Designing a minibinder against an MPN domain protein

The target is an MPN domain-containing protein from Sphingomonadales.

Target sequence: MRLAIPAGVPTPSTAGTQSGQRNHMHLNAMLLYLREQIFAHGGGNEHLHAIFLDADRGFLADRRIVSGNGTALALRMRALFTMALQIGSRSLIVAHNHPSGDCRPSVHDIAATRRMAAIAAALDIELLDHIIITPDRAYSMRAGGDL

Starting binder: MVEKLKKILEELLKEKKVKEILGKNFEKEVKLEDVEPKVALEPSSYEGKPGKEIEKYLLKLRYKYKDEEGKERNGFEVLFVPVEDIEKIIKKIE

Backbone model:
């Protein structure tokens, strides 16, 4: 099994850590950061969050991706990649929550993630991972072999 | 300490009872890949306040499950388990 945290990804919980020393600690710190960011708006609705990284996996920005309603995945992807291009992002980590409390990806989540990765690759952007998170657990699609 | 806890949890995970206590219905055997103590923020209730730091164990689990179409898949997840809950699990088994 391979954990999908790329080397060099900084997080606020690892502030002061220089690139190059962050492999295992960045996974856990990234998960905890995403948990806080996603649940700052409550866990009752599904939220998509993105971390935008440069070519060296340096942090550029993070954003909550807002779409019109919760059924329009294509609208979320359009917003995601619009932001990625505006920011100059070269790699992405995305995350969302399941209000059900089960962090396992649905078949739809897996298909959407693979489509997202294909679109990212066509734009010379790498989708590094898609994390599904609940207050008490997280699922990495890359570590699970779904990406 | 952490090594002893990992060994205890590995043995307890062979028992069906621990899977039920962890609140997870795993269709296939669960493998505990790692246990790490971490300080974690509890999610804020909302409106931008940061959560409190609470000591937890991060349990990294690998398992198999069936998706909603009946296809078997590999799973990997990290459980954020408060130290208090680990103590309860150990006590319940005794």
């Amino acid at each position: 099994m391979r954990l999908a945290i790329p080397a060099g990804v900084p997080t606020p919980s690892t502030a002061g850590t220089q690139s190059g020393q962050r492999n295992h600690m960045h996974l856990n710190a990234m998960l905890l950061y995403l948990r806080e960011q996603i649940f700052a708006h409550g866990g009752g609705n599904e939220h998509l969050h993105a971390i935008f990284l440069d070519a060296d996996r340096g942090f550029l920005a993070d954003r909550r991706i807002v779409s019109g309603n919760g059924t329009a995945l294509a609208l979320r992807m359009r917003a995601l990649f619009t932001m990625a291009l505006q920011i100059g992002s070269r790699s992405l980590i995305v995350a969302h929550n399941h209000p059900s409390g089960d962090c396992r990806p649905s078949v739809h989540d897996i298909a959407a993630t693979r489509r997202m990765a294909a679109i990212a690759a066509a734009l010379d952007i790498e989708l590094l991972d898609h994390i599904i998170i609940t207050p008490d657990r997280a699922y990495s699609m890359r570590a699970g072999g779904d990406l | 300490m952490v090594e002893k806890l990992k060994k205890i949890l590995e043995e307890l995970l062979k028992e069906k009872k621990v899977k039920e206590i962890l609140g997870k219905n795993f269709e296939k055997e669960v493998k505990l890949e790692d246990v790490e103590p971490k300080v974690a923020l509890e999610p804020s209730s909302y409106e931008g306040k940061p959560g409190k730091e609470i000591e937890k164990y991060l349990l990294k689990l690998r398992y198999k499950y069936k998706d909603e179409e009946g296809k078997e898949r590999n799973g990997f997840e990290v459980l954020f388990v408060p130290v208090e809950d680990i103590e309860k699990i150990i006590k319940k088994i005794e």

All structures and binding effects described here are computed predictions; none is measured.

Round 1 tries P50K, in a binder loop, and our computational screen predicts much stronger binding. Neither proline nor lysine holds a steady contact with the target. Elsewhere, binder L41 comes to rest against target E36, and binder L58 against target L32. Removing the rigid proline may let the binder settle differently, an indirect effect. This design becomes the current lead.

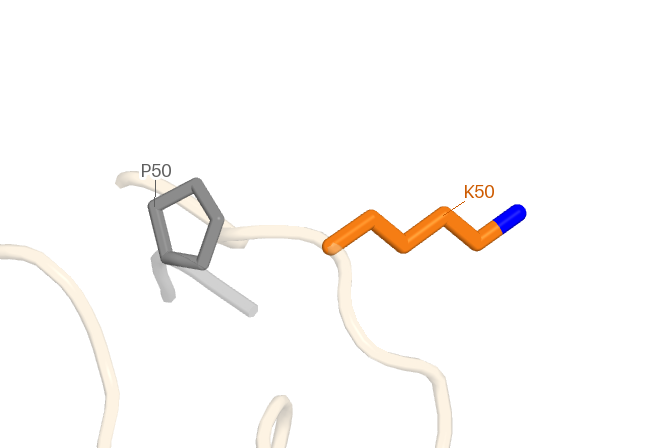
P50K, with the old binder overlaid on the new pose, the old side chain gray and the new one orange; target residues, blue in close-ups, are too distant to appear. These views use one predicted model apiece and draw its polar contacts as dashes; the discussion ignores those that don't recur across predictions.

Round 2 pairs I8K with K56Y. Once they are introduced, the binder is predicted to bind more tightly. Position 8, in the first helix, has no lasting target contact either way. On strand 2, lysine 56 sits near the similarly charged target R35, whereas tyrosine lies against that arginine and hydrogen-bonds to it. Relieving the repulsion plausibly helps, although binder E42 loses its salt bridge to R35 and neither mutation is tested alone. Both are carried forward.

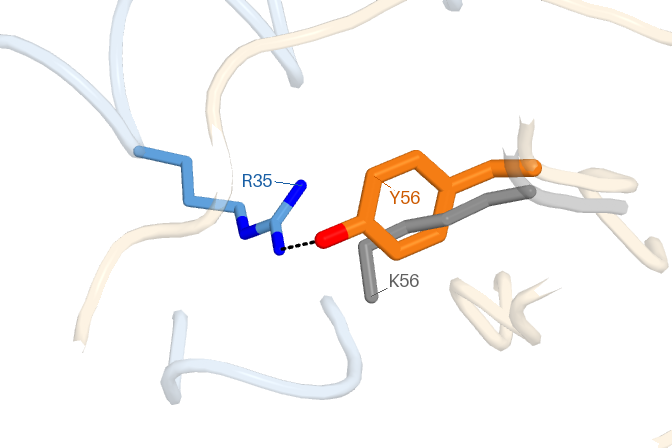
K56Y beside target R35.

Round 3 concerns G75N, on strand 3: the binder is predicted to hold the target far more loosely. Glycine only grazes target Y139, and the asparagine variant cannot be placed reliably on the target. Perhaps there is little room for a side chain, or the strand needs glycine's backbone freedom. Glycine stays.

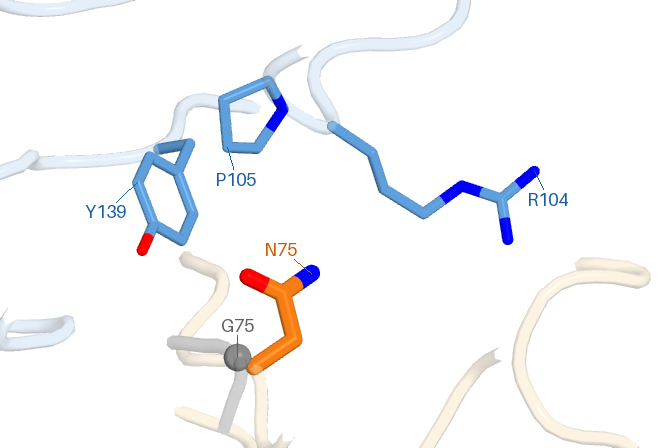
G75N with target R104, P105 and Y139.

Round 4 combines K24I, F26M and L58W, which the screen predicts will weaken binding. In a binder loop, K24I gives up a salt bridge to target D102, and F26M loses faint contacts with target R104 and R137. On strand 2, tryptophan adds target L31 to leucine's partners, N28 and L32, but binder K38 and A40 come away from L32. The lost charge pair or crowding by tryptophan could be responsible. None of these mutations is kept.

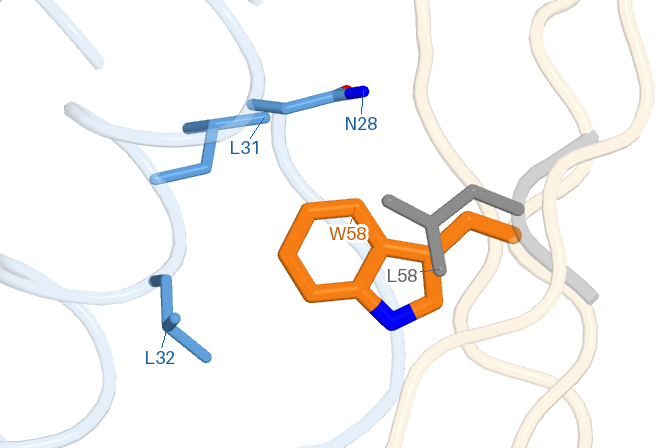
L58W with target N28, L31 and L32.

Round 5 introduces R73F, and the design becomes a much weaker binder in the prediction. This strand 3 arginine leans on target I110 and forms a salt bridge with target D146, despite the nearby positive charge of target R114. Phenylalanine yields no dependable pose, suggesting that a hydrophobic ring cannot replace the charge pair. The current lead stands.

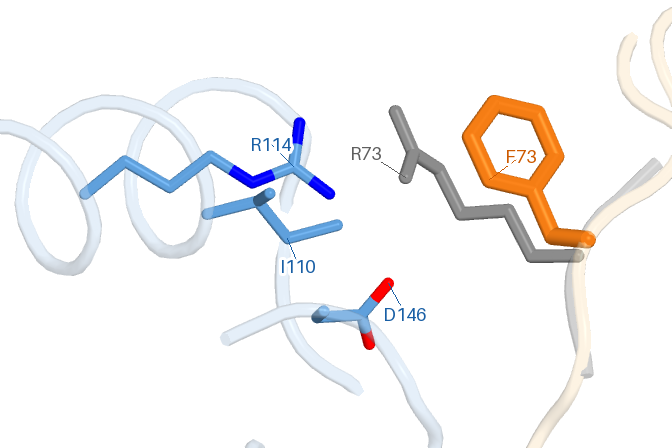
R73F with target I110, R114 and D146.

In round 6, with E42I, the binder is expected to bind far more loosely. The loop glutamate has no steady contact in the current lead, while isoleucine reaches target L32. However, binder L41, P43 and F76 lose their packing against target E36, P135 and L27, respectively. The new hydrophobic contact seems to come at the expense of the wider fit, and the mutation is dropped.

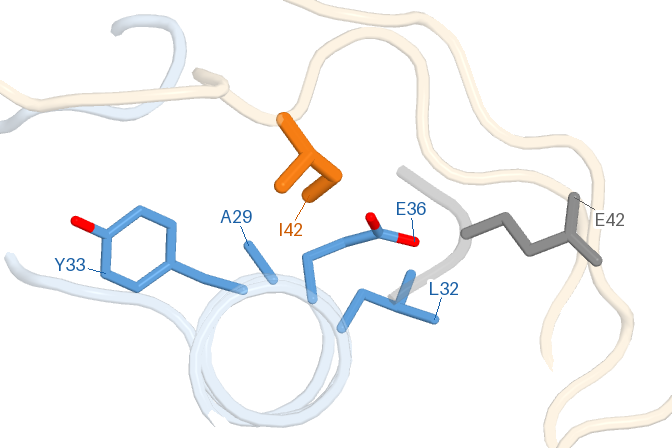
E42I, with the old binder overlaid on the new pose, near target A29, L32, Y33 and E36.

Round 7 tests E69N, predicted to leave binding about unchanged. The loop glutamate rests on target V107, which the shorter asparagine merely brushes, so this contact probably contributes little. The current lead is retained.

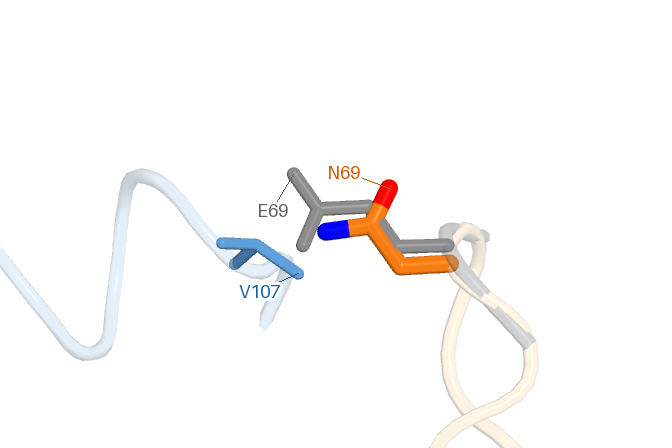
E69N beside target V107.

Round 8 brings in E36P and R73M, and modelled binding becomes much weaker. In the current lead, binder E36 on strand 1 hydrogen-bonds to target N28, and binder R73 pairs with target D146. The variant has no trustworthy pose. Proline can disrupt a strand and methionine cannot form a salt bridge, so either could be at fault, though the result echoes round 5. Both are discarded.

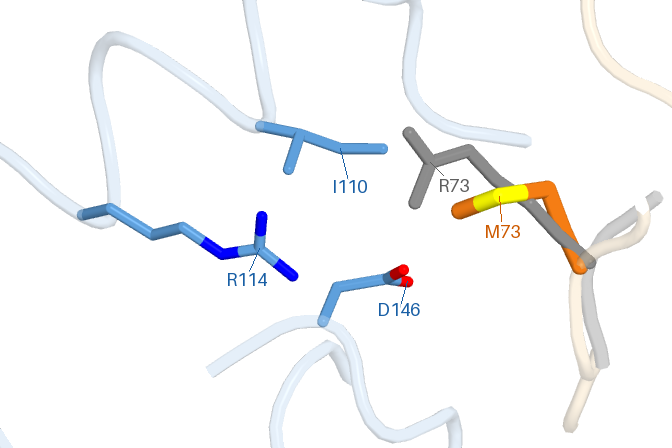
R73M with target I110, R114 and D146.

Round 9 makes P37K, Y46F and K60N: this binder is predicted to hold the target more tightly. Position 37, on strand 1, makes no steady contact before or after. At loop position 46, phenylalanine settles against target R35 and F39, where tyrosine has no stable hold. On strand 2, asparagine 60 replaces lysine's glancing contacts with packing against target H24 and a hydrogen bond to target N28. Binder E47 also meets target G42, and binder F76 trades packing against target S140 for a backbone hydrogen bond, while binder P43 and Y56 stop packing against target R35. The less polar ring and the short amide both look well suited, but their contributions cannot be separated. All three mutations join the current lead.

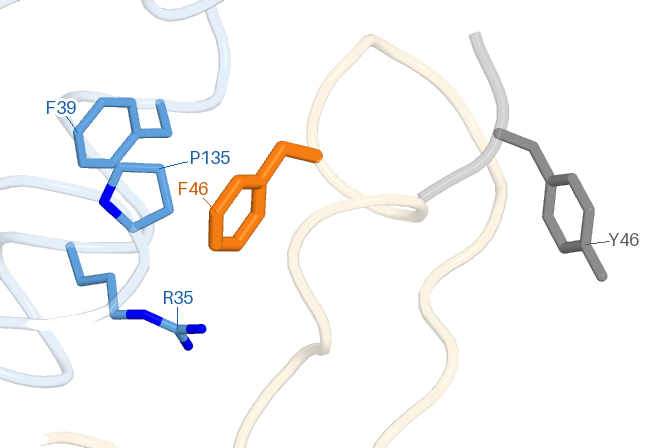
Y46F, with the old binder overlaid on the new pose, near target R35, F39 and P135.

Round 10 combines E47I, N60T and N74I, and the screen predicts much weaker binding. Loop residue 47 leaves target G42, threonine 60 loses target H24 and N28, and binder F46 slips off target R35. On strand 3, residue 74 keeps its hydrogen bond to target Y139, which uses the binder's backbone. Threonine may be too short to stand in for asparagine, although the blame could be shared. The set is rejected.

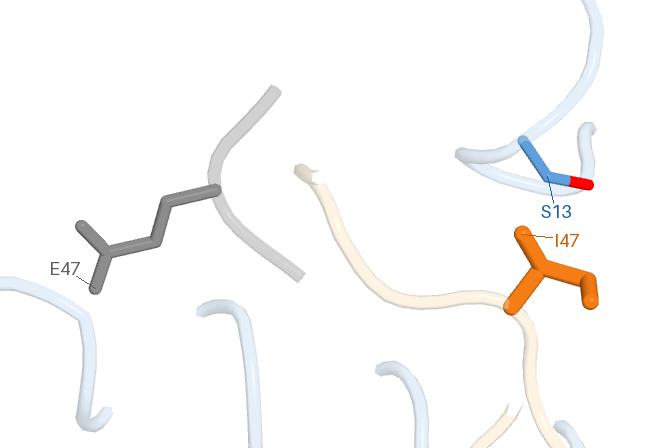
E47I, with the old binder overlaid on the new pose, and target S13.

Round 11 introduces L41N, Y56W and F80V, giving a weaker predicted binder. On strand 3, F80 nestles among target L31, L32, R35, I133, D136, R137 and A138. Valine keeps R35 and D136, including the backbone hydrogen bond, but misses the hydrophobic residues. Binder positions 41 and 56 both lose hydrogen bonds to target R35, although tryptophan lies against it, and binder F46 disengages. A new salt bridge from binder K50 to target E36 apparently cannot compensate. The current lead stays.

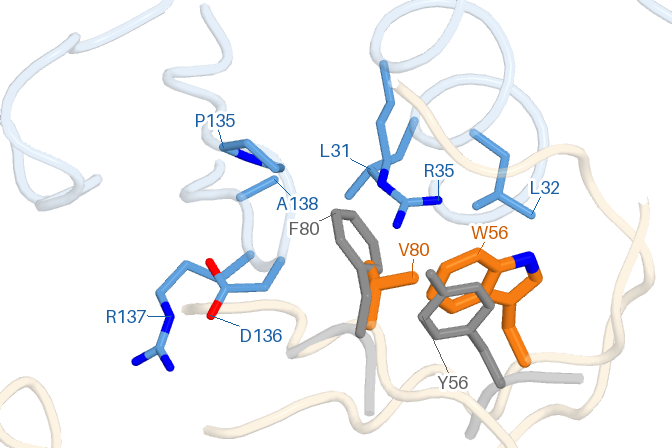
F80V and Y56W with target L31, L32, R35 and P135 through A138.

In round 12, with R62K, computed binding is much like that of the current lead. The strand 2 arginine hydrogen-bonds to the backbone of target A143, which lysine scarcely reaches. Either that bond matters little, or a new one between binder D34 and target Q21 offsets it. Arginine is retained.

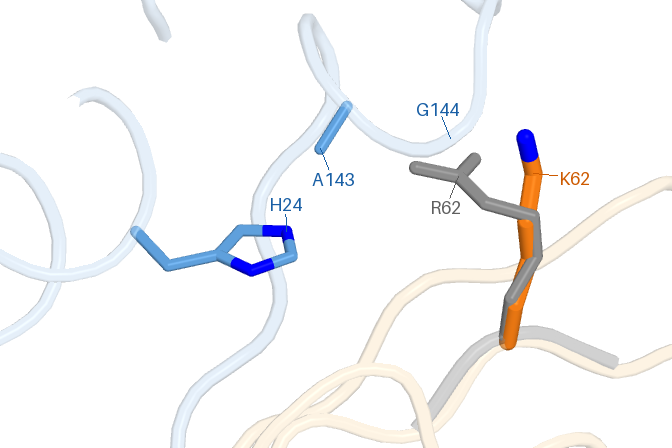
R62K with target H24, A143 and G144.

Round 13 pairs D34E with E47Q, and the screen predicts essentially unchanged binding. Either acid at position 34, on strand 1, rests against target H24. Glutamine 47 keeps target G42 and adds target A40, suggesting that this loop contact does not need a charge. Neither mutation is adopted.

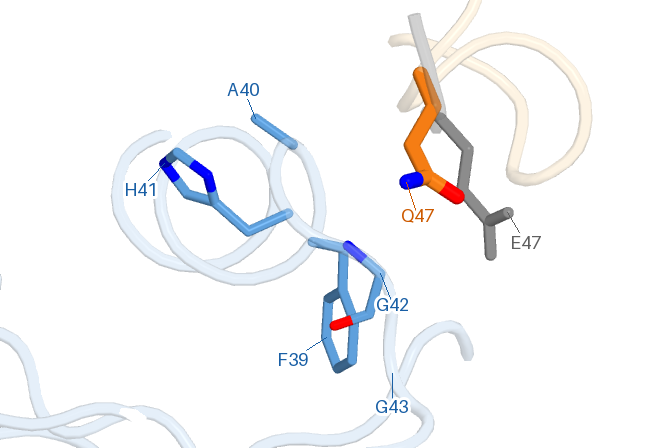
E47Q with target F39 through G43.

Round 14 makes F80K, and the binder becomes weaker in the prediction. Lysine preserves the backbone hydrogen bond to target D136, but abandons the ring's hydrophobic contacts and puts a positive charge near target R35. Binder L41 also loses its hydrogen bond to R35. Together with round 11, this suggests that the site prefers a large nonpolar side chain. Phenylalanine stays.

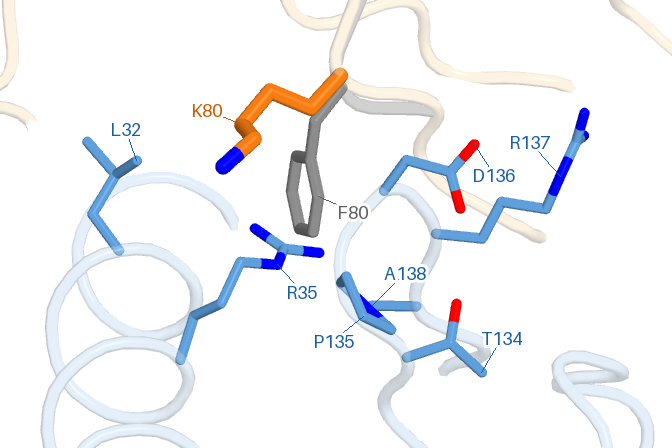
F80K with target L32, R35 and T134 through A138.

Round 15 turns to E36N: the binder is expected to bind about as well as the current lead. Asparagine, like glutamate, sits against target M25 and hydrogen-bonds to target N28, so a neutral polar group appears sufficient. The mutation is not carried forward.

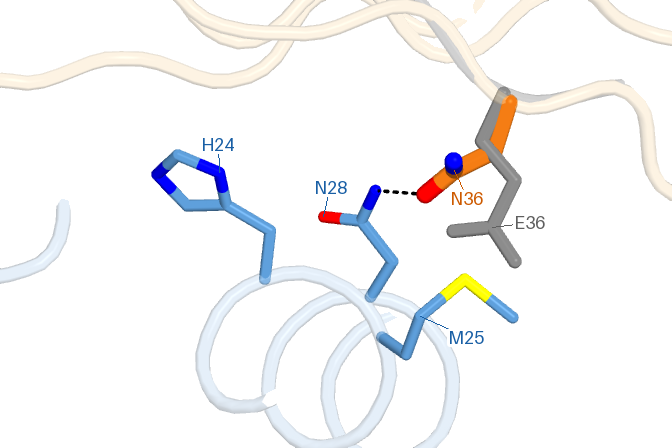
E36N with target H24, M25 and N28.

Round 16 combines E33A, E68D and G75V, predicted to weaken binding. Alanine 33, on strand 1, loses the hydrogen bond and packing with target H24. The shorter aspartate at loop position 68 still touches target V107, but loses the bond to its backbone and the contact with target S106. Valine 75 meets target Y139, while its binder neighbours N74 and F76 lose their backbone hydrogen bonds to target Y139 and S140. Valine may be prying the strand away, though any of these losses could matter. None of the mutations is kept.

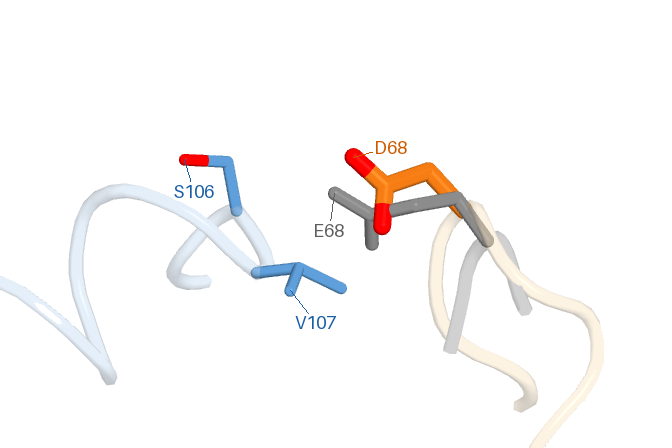
E68D with target S106 and V107.

Round 17 introduces P43Y and G75I, and modelled binding becomes weaker. Loop residue 43 exchanges target P135 for target F39, while binder F46 loses target R35 and binder E47 loses target G42. Isoleucine 75 presses against target R104 and Y139, and binder D67 parts from target V107. Each larger side chain may gain its contacts by displacing others. Both are dropped.

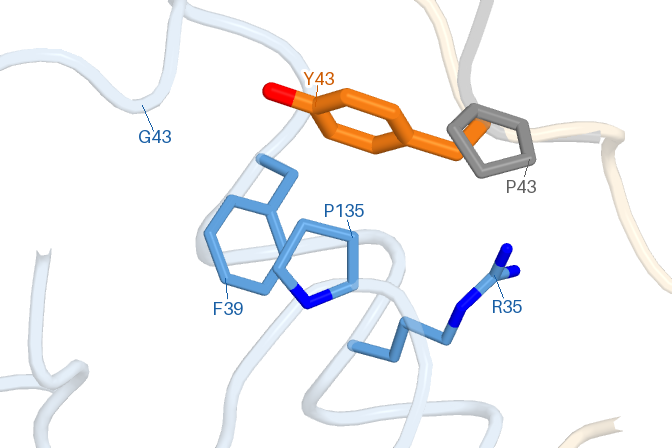
P43Y with target R35, F39, G43 and P135.

In round 18, with E77A, the binder is predicted to bind more loosely. This strand 3 glutamate lies against target C103 and forms a salt bridge with target R137, whereas alanine only skims target C103 and A138. Binder D67 and E68 also lose packing around target V107. The charge pair probably helps hold this side of the interface in place, and glutamate stays.

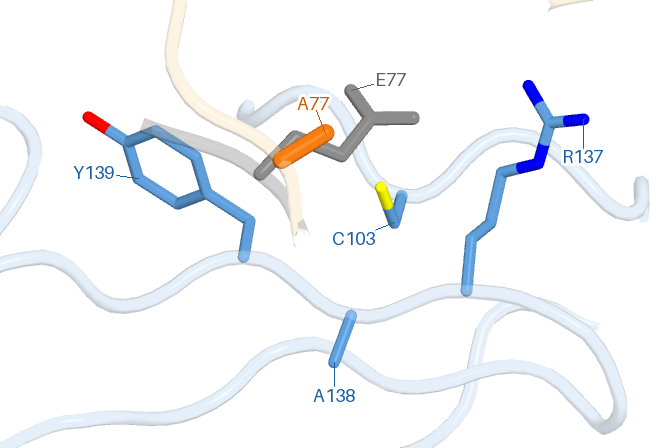
E77A with target C103, R137, A138 and Y139.

The best design is the one from round 9, carrying I8K, P37K, Y46F, P50K, K56Y and K60N. It is predicted to bind far better than the starting binder, and its interface is modelled with confidence.

Final binder: MVEKLKKKLEELLKEKKVKEILGKNFEKEVKLEDVEKKVALEPSSFEGKKGKEIEYYLLNLRYKYKDEEGKERNGFEVLFVPVEDIEKIIKKIE

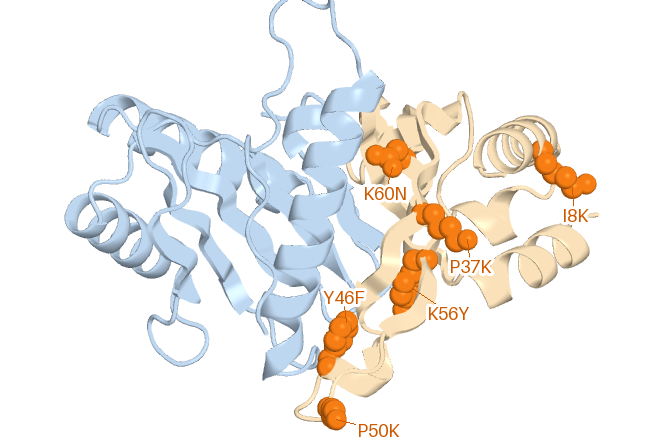
The final complex, with the target pale blue, the binder pale orange and the side chains that differ from the start as orange spheres.

The predictions favor a binder whose third strand runs along the target, with the backbones of binder F76, V78 and F80 bonded to target S140, A138 and D136. On that strand they favor arginine at 73 facing target D146, glycine at 75, glutamate at 77 facing target R137, and a large hydrophobic ring at 80. Against the target's helical residues, they favor binder F46 and Y56 near R35, and binder N60 near H24 and N28, although each arrives alongside other mutations. Lysine is preferred to proline at binder position 50, apparently indirectly, while positions 34, 36, 47, 62 and 69 tolerate similar polar residues.

The changes to avoid in the binder, by these predictions, are adding a side chain at 75, removing the charge at 73 or 77, placing a positive charge beside target R35, and gaining a hydrophobic contact, as with isoleucine at 42, at the cost of the surrounding fit.